The target was ribonuclease HI from Alteromonadales.

Target sequence: MTKALDDSLRVYFYSSWSGQTKKGGWSFLMTRKGPEGELQRSGLSGAVSATTQQQMELIAVLEAFKRINERNLADRPITVYTSSNYINQGINEWMEGWKVKGWKGGNKKPVQNAELWKKLDKFNEHFKPSWELITNEGDHPAFSEVKAAAVKANRK

Starting minibinder sequence: SEEERKRRAFEELDDIAVKYFSYLKKHYELYGSDGDINKKLEVLFDLIKDKFEKYGLDLDEFKRRFLERVKNKDLDAPEMYATFQNTLRELLQ

Every structure and every effect on binding described here was computed, not measured.

The first mutant changed S to V at position 33 and D to G at position 34, in a binder loop that made no steady contact with the target. With these edits, the binder's predicted hold loosened greatly, and it could no longer be placed reliably on the target. The contacts did not explain this, though the loop's shape may have mattered. The starting design remained the template.

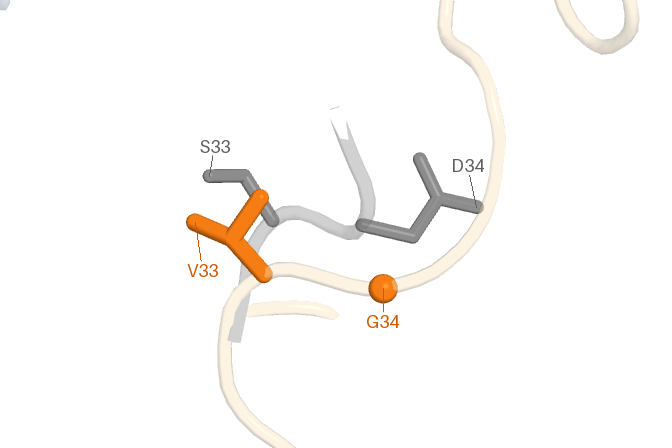
S to V at position 33 and D to G at position 34, overlaid on the template's pose with old side chains gray and new ones orange; target residues, blue in these close-ups, are too distant to appear. These views use one predicted model apiece and draw its polar contacts as dashes; only those that persist from model to model count as bonds in the text.

Next came K to S at position 26 and D to S at position 76. K26, in helix 1, had grazed the target's E93, while the loop residue D76 lay against the target's G106 and hydrogen-bonded to its backbone. The target was predicted to find this mutant a far looser partner, and it was dropped. No convincing complex emerged. Serine may have been too short to replace the aspartate's bond, though the lysine was lost too.

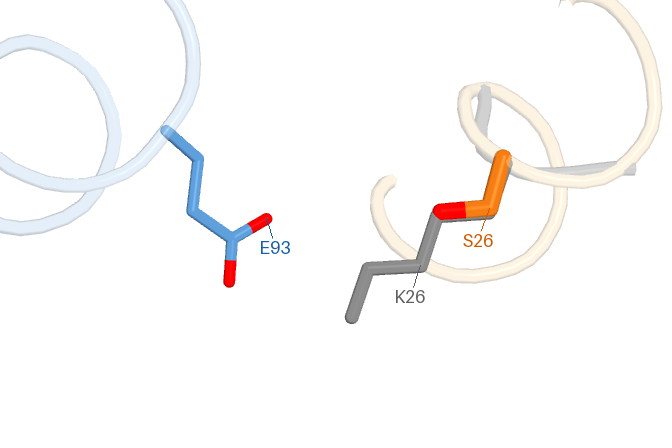
K to S at position 26, overlaid on the template's pose, with target E93.

Another mutant combined K to R at position 25 with E to Y at position 79. K25 had rested on the target's W94, and E79, in helix 4, had met the target's G105 and bonded to the backbone of G106. Its computed binding was much weaker than the template's, and it was not kept. Its position on the target was uncertain. A bulky ring may have fitted poorly against the glycines, but the arginine could also have contributed.

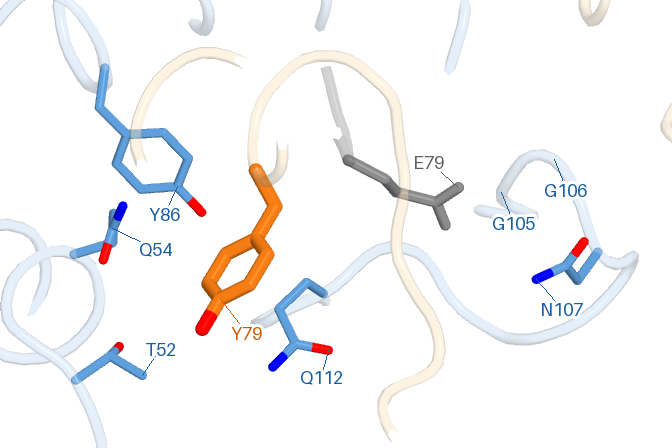
E to Y at position 79, with target T52, Q54, Y86, G105, G106, N107 and Q112.

E to R at position 79 was then paired with S to Q at position 22, where the serine had hydrogen-bonded to the target's Q89. The pair strongly disfavored predicted binding and was discarded. With no dependable model, I could only suspect that the charge reversal spoiled the bond to G106, or that glutamine crowded a spot suited to serine.

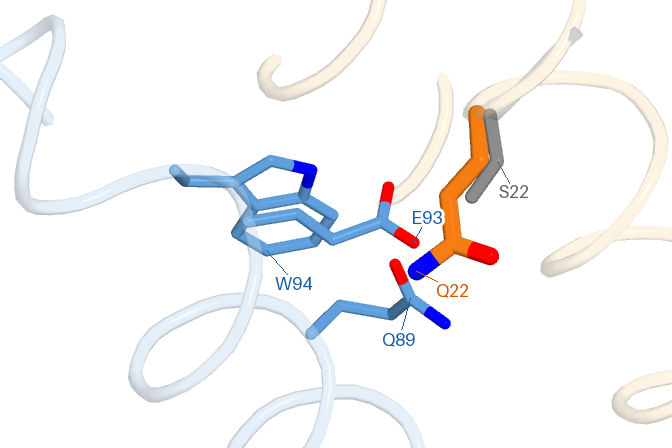
S to Q at position 22, overlaid on the template's pose, with target Q89, E93 and W94.

The binder was next modified through K to Y at position 26, beside the target's E93, and Q to M at position 85, where the helix 4 glutamine had hydrogen-bonded to the target's Q54. Predicted affinity fell steeply, leaving the template unchanged. The arrangement of the complex was unclear. Methionine is close to glutamine in size but lacks its amide, so the loss of that bond was a plausible cause.

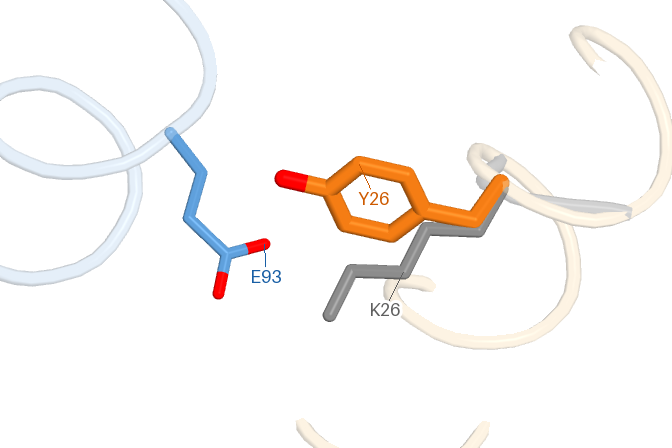
K to Y at position 26, overlaid on the template's pose, with target E93.

Then came E to D at position 11 and R to E at position 89. E11, in helix 1, had sat near the like charge of the target's E137, and R89, in helix 4, had leaned on and hydrogen-bonded to the target's Q53. With these edits the modelled hold tightened, and the mutant became the template. D11 made no steady contact, E89 only brushed the target's W17 and Q53, and the binder's D74 settled against the target's N107. The shorter acid may have eased repulsion enough to outweigh the lost bond, but neither edit was tested alone.

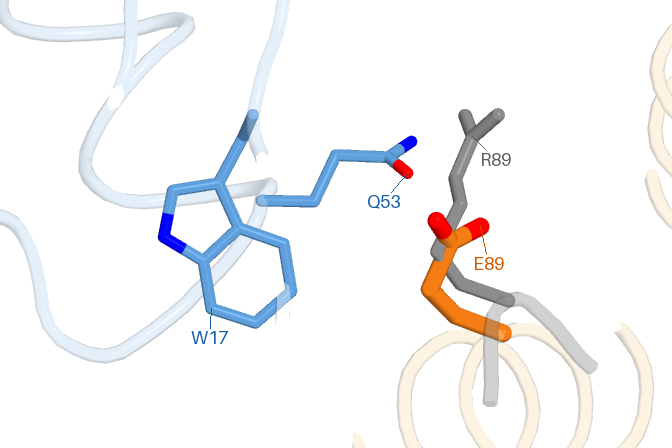
R to E at position 89, with target W17 and Q53.

On this template, D to A at position 76 was combined with E to Q at position 89. The aspartate had bonded to the target's G106 backbone, whereas the glutamate had only skimmed W17 and Q53. The target was expected to find this a much looser partner, so neither edit was retained. The binder took up no clear position. Alanine has no side-chain group to make the G106 bond, and this result, like the serine's, suggested a need for aspartate.

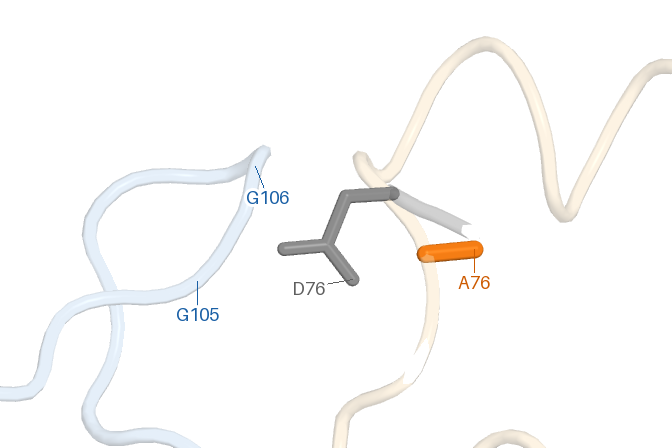
D to A at position 76, overlaid on the template's pose, with target G105 and G106.

The following mutant carried D to L at position 74 and Q to R at position 85. The loop residue D74 had touched the target's N107 and shared a backbone-to-backbone hydrogen bond with it, and Q85 had bonded to the target's Q54. Predicted binding was far weaker than the template's, and the mutant was set aside. No trustworthy complex formed in the model. Leucine might have reshaped the loop, or the longer, charged arginine might have suited Q54 poorly.

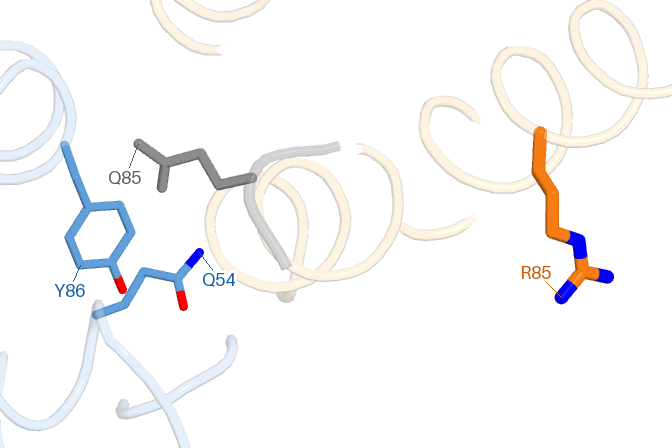
Q to R at position 85, overlaid on the template's pose, with target Q54 and Y86.

The same contacts with N107 and Q54 were probed by D to Y at position 74 and Q to V at position 85. These edits heavily disfavored computed binding and were not carried forward. The binder's placement was again in doubt. Valine could not hydrogen-bond to Q54 through its side chain and is a poorer helix former, while tyrosine may have been too large for the loop.

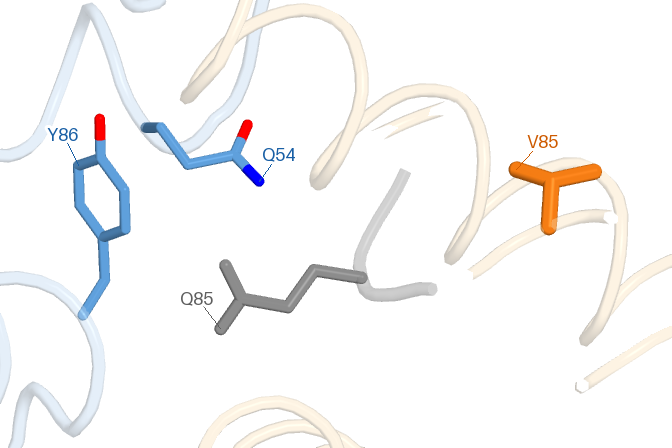
Q to V at position 85, overlaid on the template's pose, with target Q54 and Y86.

D to N at position 74, against the target's N107, was then tried with E to R at position 89, at the edge of the target's W17 and Q53. Predicted affinity dropped sharply, and the template stood. The model gave no reliable interface. Since the starting design had accommodated R89, suspicion fell on position 74. Asparagine nearly matches aspartate in shape, so the charge may have mattered, as the leucine and tyrosine results also allowed.

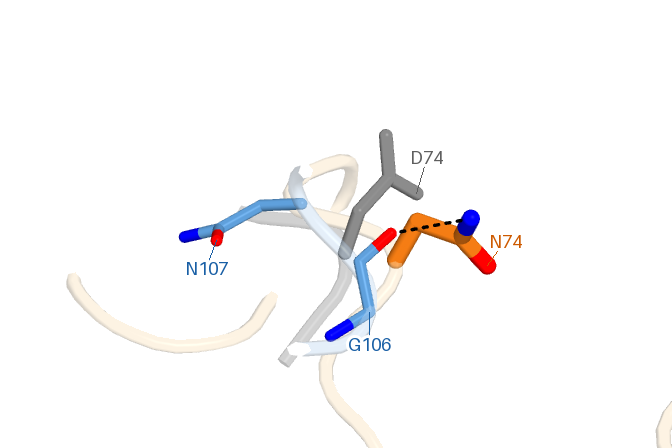
D to N at position 74, with target G106 and N107.

Next were E to D at position 79 and Q to L at position 85, replacing the residues bonded to the target's G106 backbone and to its Q54. With this pair the predicted hold slackened greatly, and both edits were abandoned. The complex was poorly defined. Aspartate may have lacked glutamate's reach, and leucine, like every replacement at 85, removed the amide that had paired with Q54.

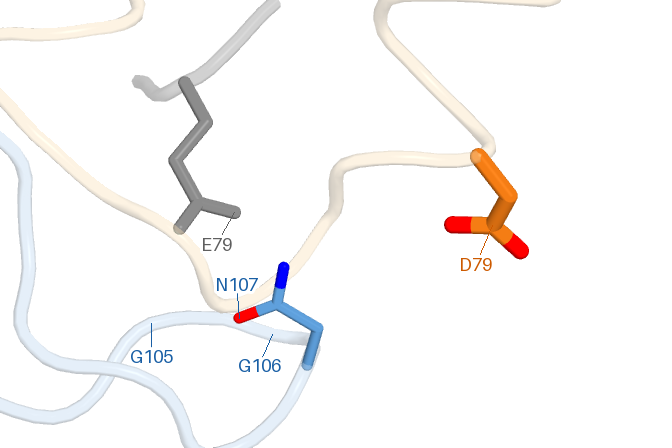
E to D at position 79, overlaid on the template's pose, with target G105, G106 and N107.

Y to V at position 81 came with E to N at position 89. Y81, in helix 4, had nestled against the target's Y86 and W94, while E89 had lightly touched W17 and Q53. The target was predicted to find this mutant a far looser partner, and it went no further. No credible binding mode was found. Valine was probably too small to cover the aromatic patch, although the asparagine's part was not separated.

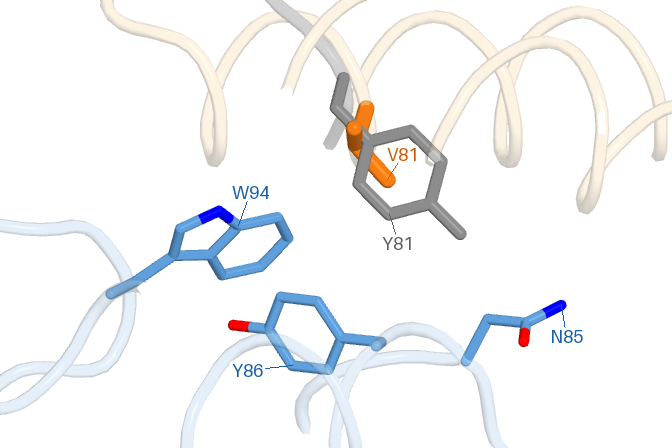
Y to V at position 81, with target N85, Y86 and W94.

Two helix 1 edits followed, R to D at position 7 and K to H at position 25. R7 had been close to the like charge of the target's K147, and K25 had lain on the target's W94. Computed binding was stronger than the template's, and this mutant replaced it. D7 had no steady partner, while H25 contacted both E93 and W94 of the target. The binder's S22 switched its hydrogen bond from the target's Q89 to E93, its E29 formed a salt bridge with K101, and its P78 reached W98, although its A82 lost a backbone bond to Q54. Relief of charge repulsion and a compact ring against the tryptophan were both plausible reasons.

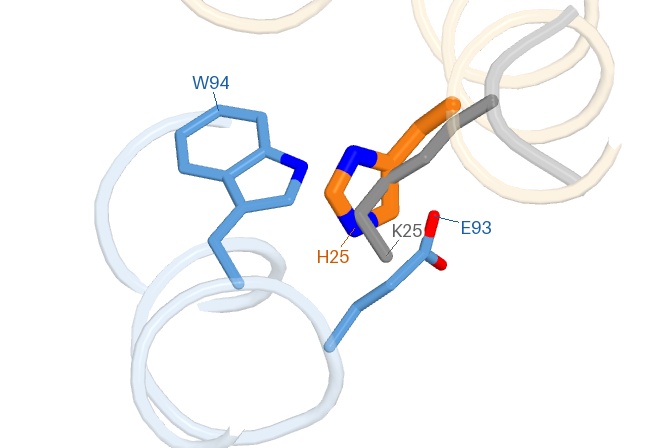
K to H at position 25, with target E93 and W94.

Y to F at position 81 was then combined with E to R at position 89. The tyrosine had sat against the target's Y86 and W94, and the glutamate had just reached the target's Q53. The edits favored predicted binding, and the mutant became the template. F81 kept both aromatic neighbors and added the target's N85. R89 lay along the target's W17 and hydrogen-bonded to Q53, and the binder's D74 gained a backbone bond to N107. Shedding the hydroxyl may have let the ring seat more closely, and arginine suits a tryptophan's face, but the credit could not be divided.

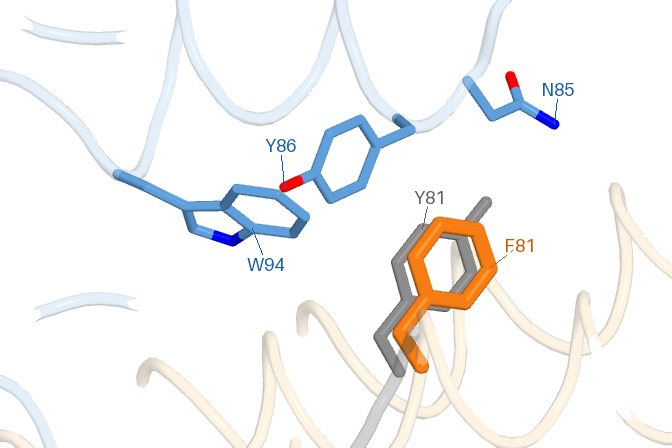
Y to F at position 81, with target N85, Y86 and W94.

The binder was then altered through P to M at position 78 and Q to F at position 93. P78, in helix 4, had rested on the target's W94 and W98, and the C-terminal Q93 had hydrogen-bonded to the target backbone at W17 and G19. Predicted affinity fell, so the template was kept. M78 still met both tryptophans, but F93 only grazed the target's S18 and Q20. The binder's S22 returned from the target's E93 to Q89, H25 lost touch with E93, and D74 no longer nestled against N107. In exchange, its K26 formed a salt bridge with E93 and its R89 pressed closer to Q53. Losing the glutamine's bonds was the likeliest cost, though methionine may have contributed to the rearrangement.

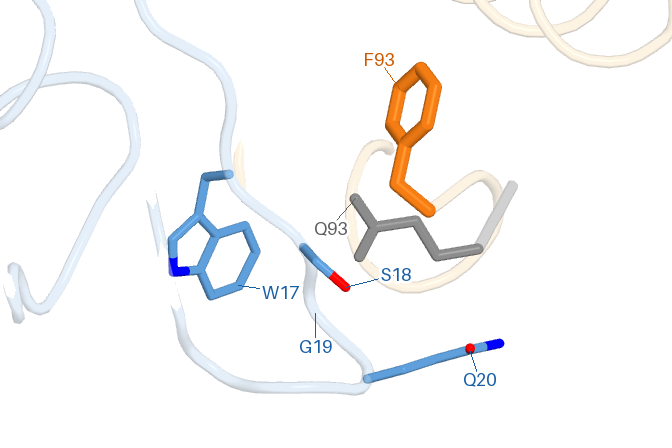
Q to F at position 93, with target W17, S18, G19 and Q20.

E to D at position 29 was paired with F to R at position 81. In this template E29 only brushed the target's K101, while F81 lay against the target's N85, Y86 and W94. With these edits the modelled hold loosened greatly, and neither was kept. The binder could not be positioned with any certainty. Arginine probably put a charge into a patch better served by a neutral aromatic ring, consistent with the tyrosine, phenylalanine and valine results.

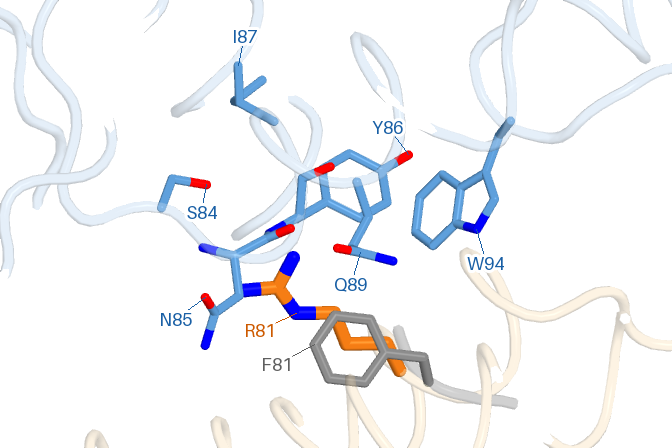
F to R at position 81, overlaid on the template's pose, with target S84, N85, Y86, I87, Q89 and W94.

The best design overall was therefore the template carrying R to D at position 7, E to D at position 11, K to H at position 25 and Y to F at position 81, with position 89 back at its original arginine. It had a confidently modelled interface and was predicted to bind far better than the start.

Final sequence: SEEERKDRAFDELDDIAVKYFSYLHKHYELYGSDGDINKKLEVLFDLIKDKFEKYGLDLDEFKRRFLERVKNKDLDAPEMFATFQNTLRELLQ

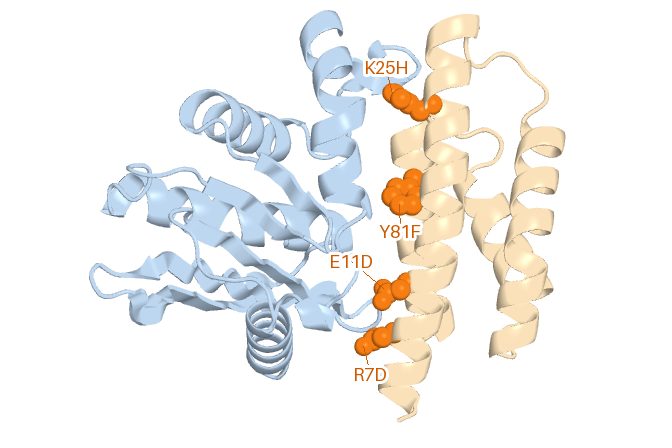
The final complex, with the target pale blue, the binder pale orange and the side chains that differ from the start as orange spheres.

For this target, the predictions favored rings against the aromatic surface: binder F81 on the target's Y86 and W94, H25 on E93 and W94, and P78 on W94 and W98. Around these they favored hydrogen-bonding side chains, with the binder's Q85 and N86 on the target's Q54, R89 on Q53 and beside W17, Q93 on the backbone of W17 and G19, and S22 on E93. The binder's D14 and D15 bonded to the target's N85, with V18 resting nearby, though none of these was varied.

The predictions also favored keeping binder D74 and D76 against the target's N107 and G106, and keeping E79, which ended up against the target's Q112. They leaned against a positive charge at binder position 7, near the target's K147, and toward the shorter acid at 11, although D11 was again close to the target's E137 in the final model. Best avoided were a small or charged residue at 81, loss of the glutamine at 85 or 93, and the valine and glycine pair at 33 and 34. Because every mutant carried two edits, these preferences for individual positions remained inferences.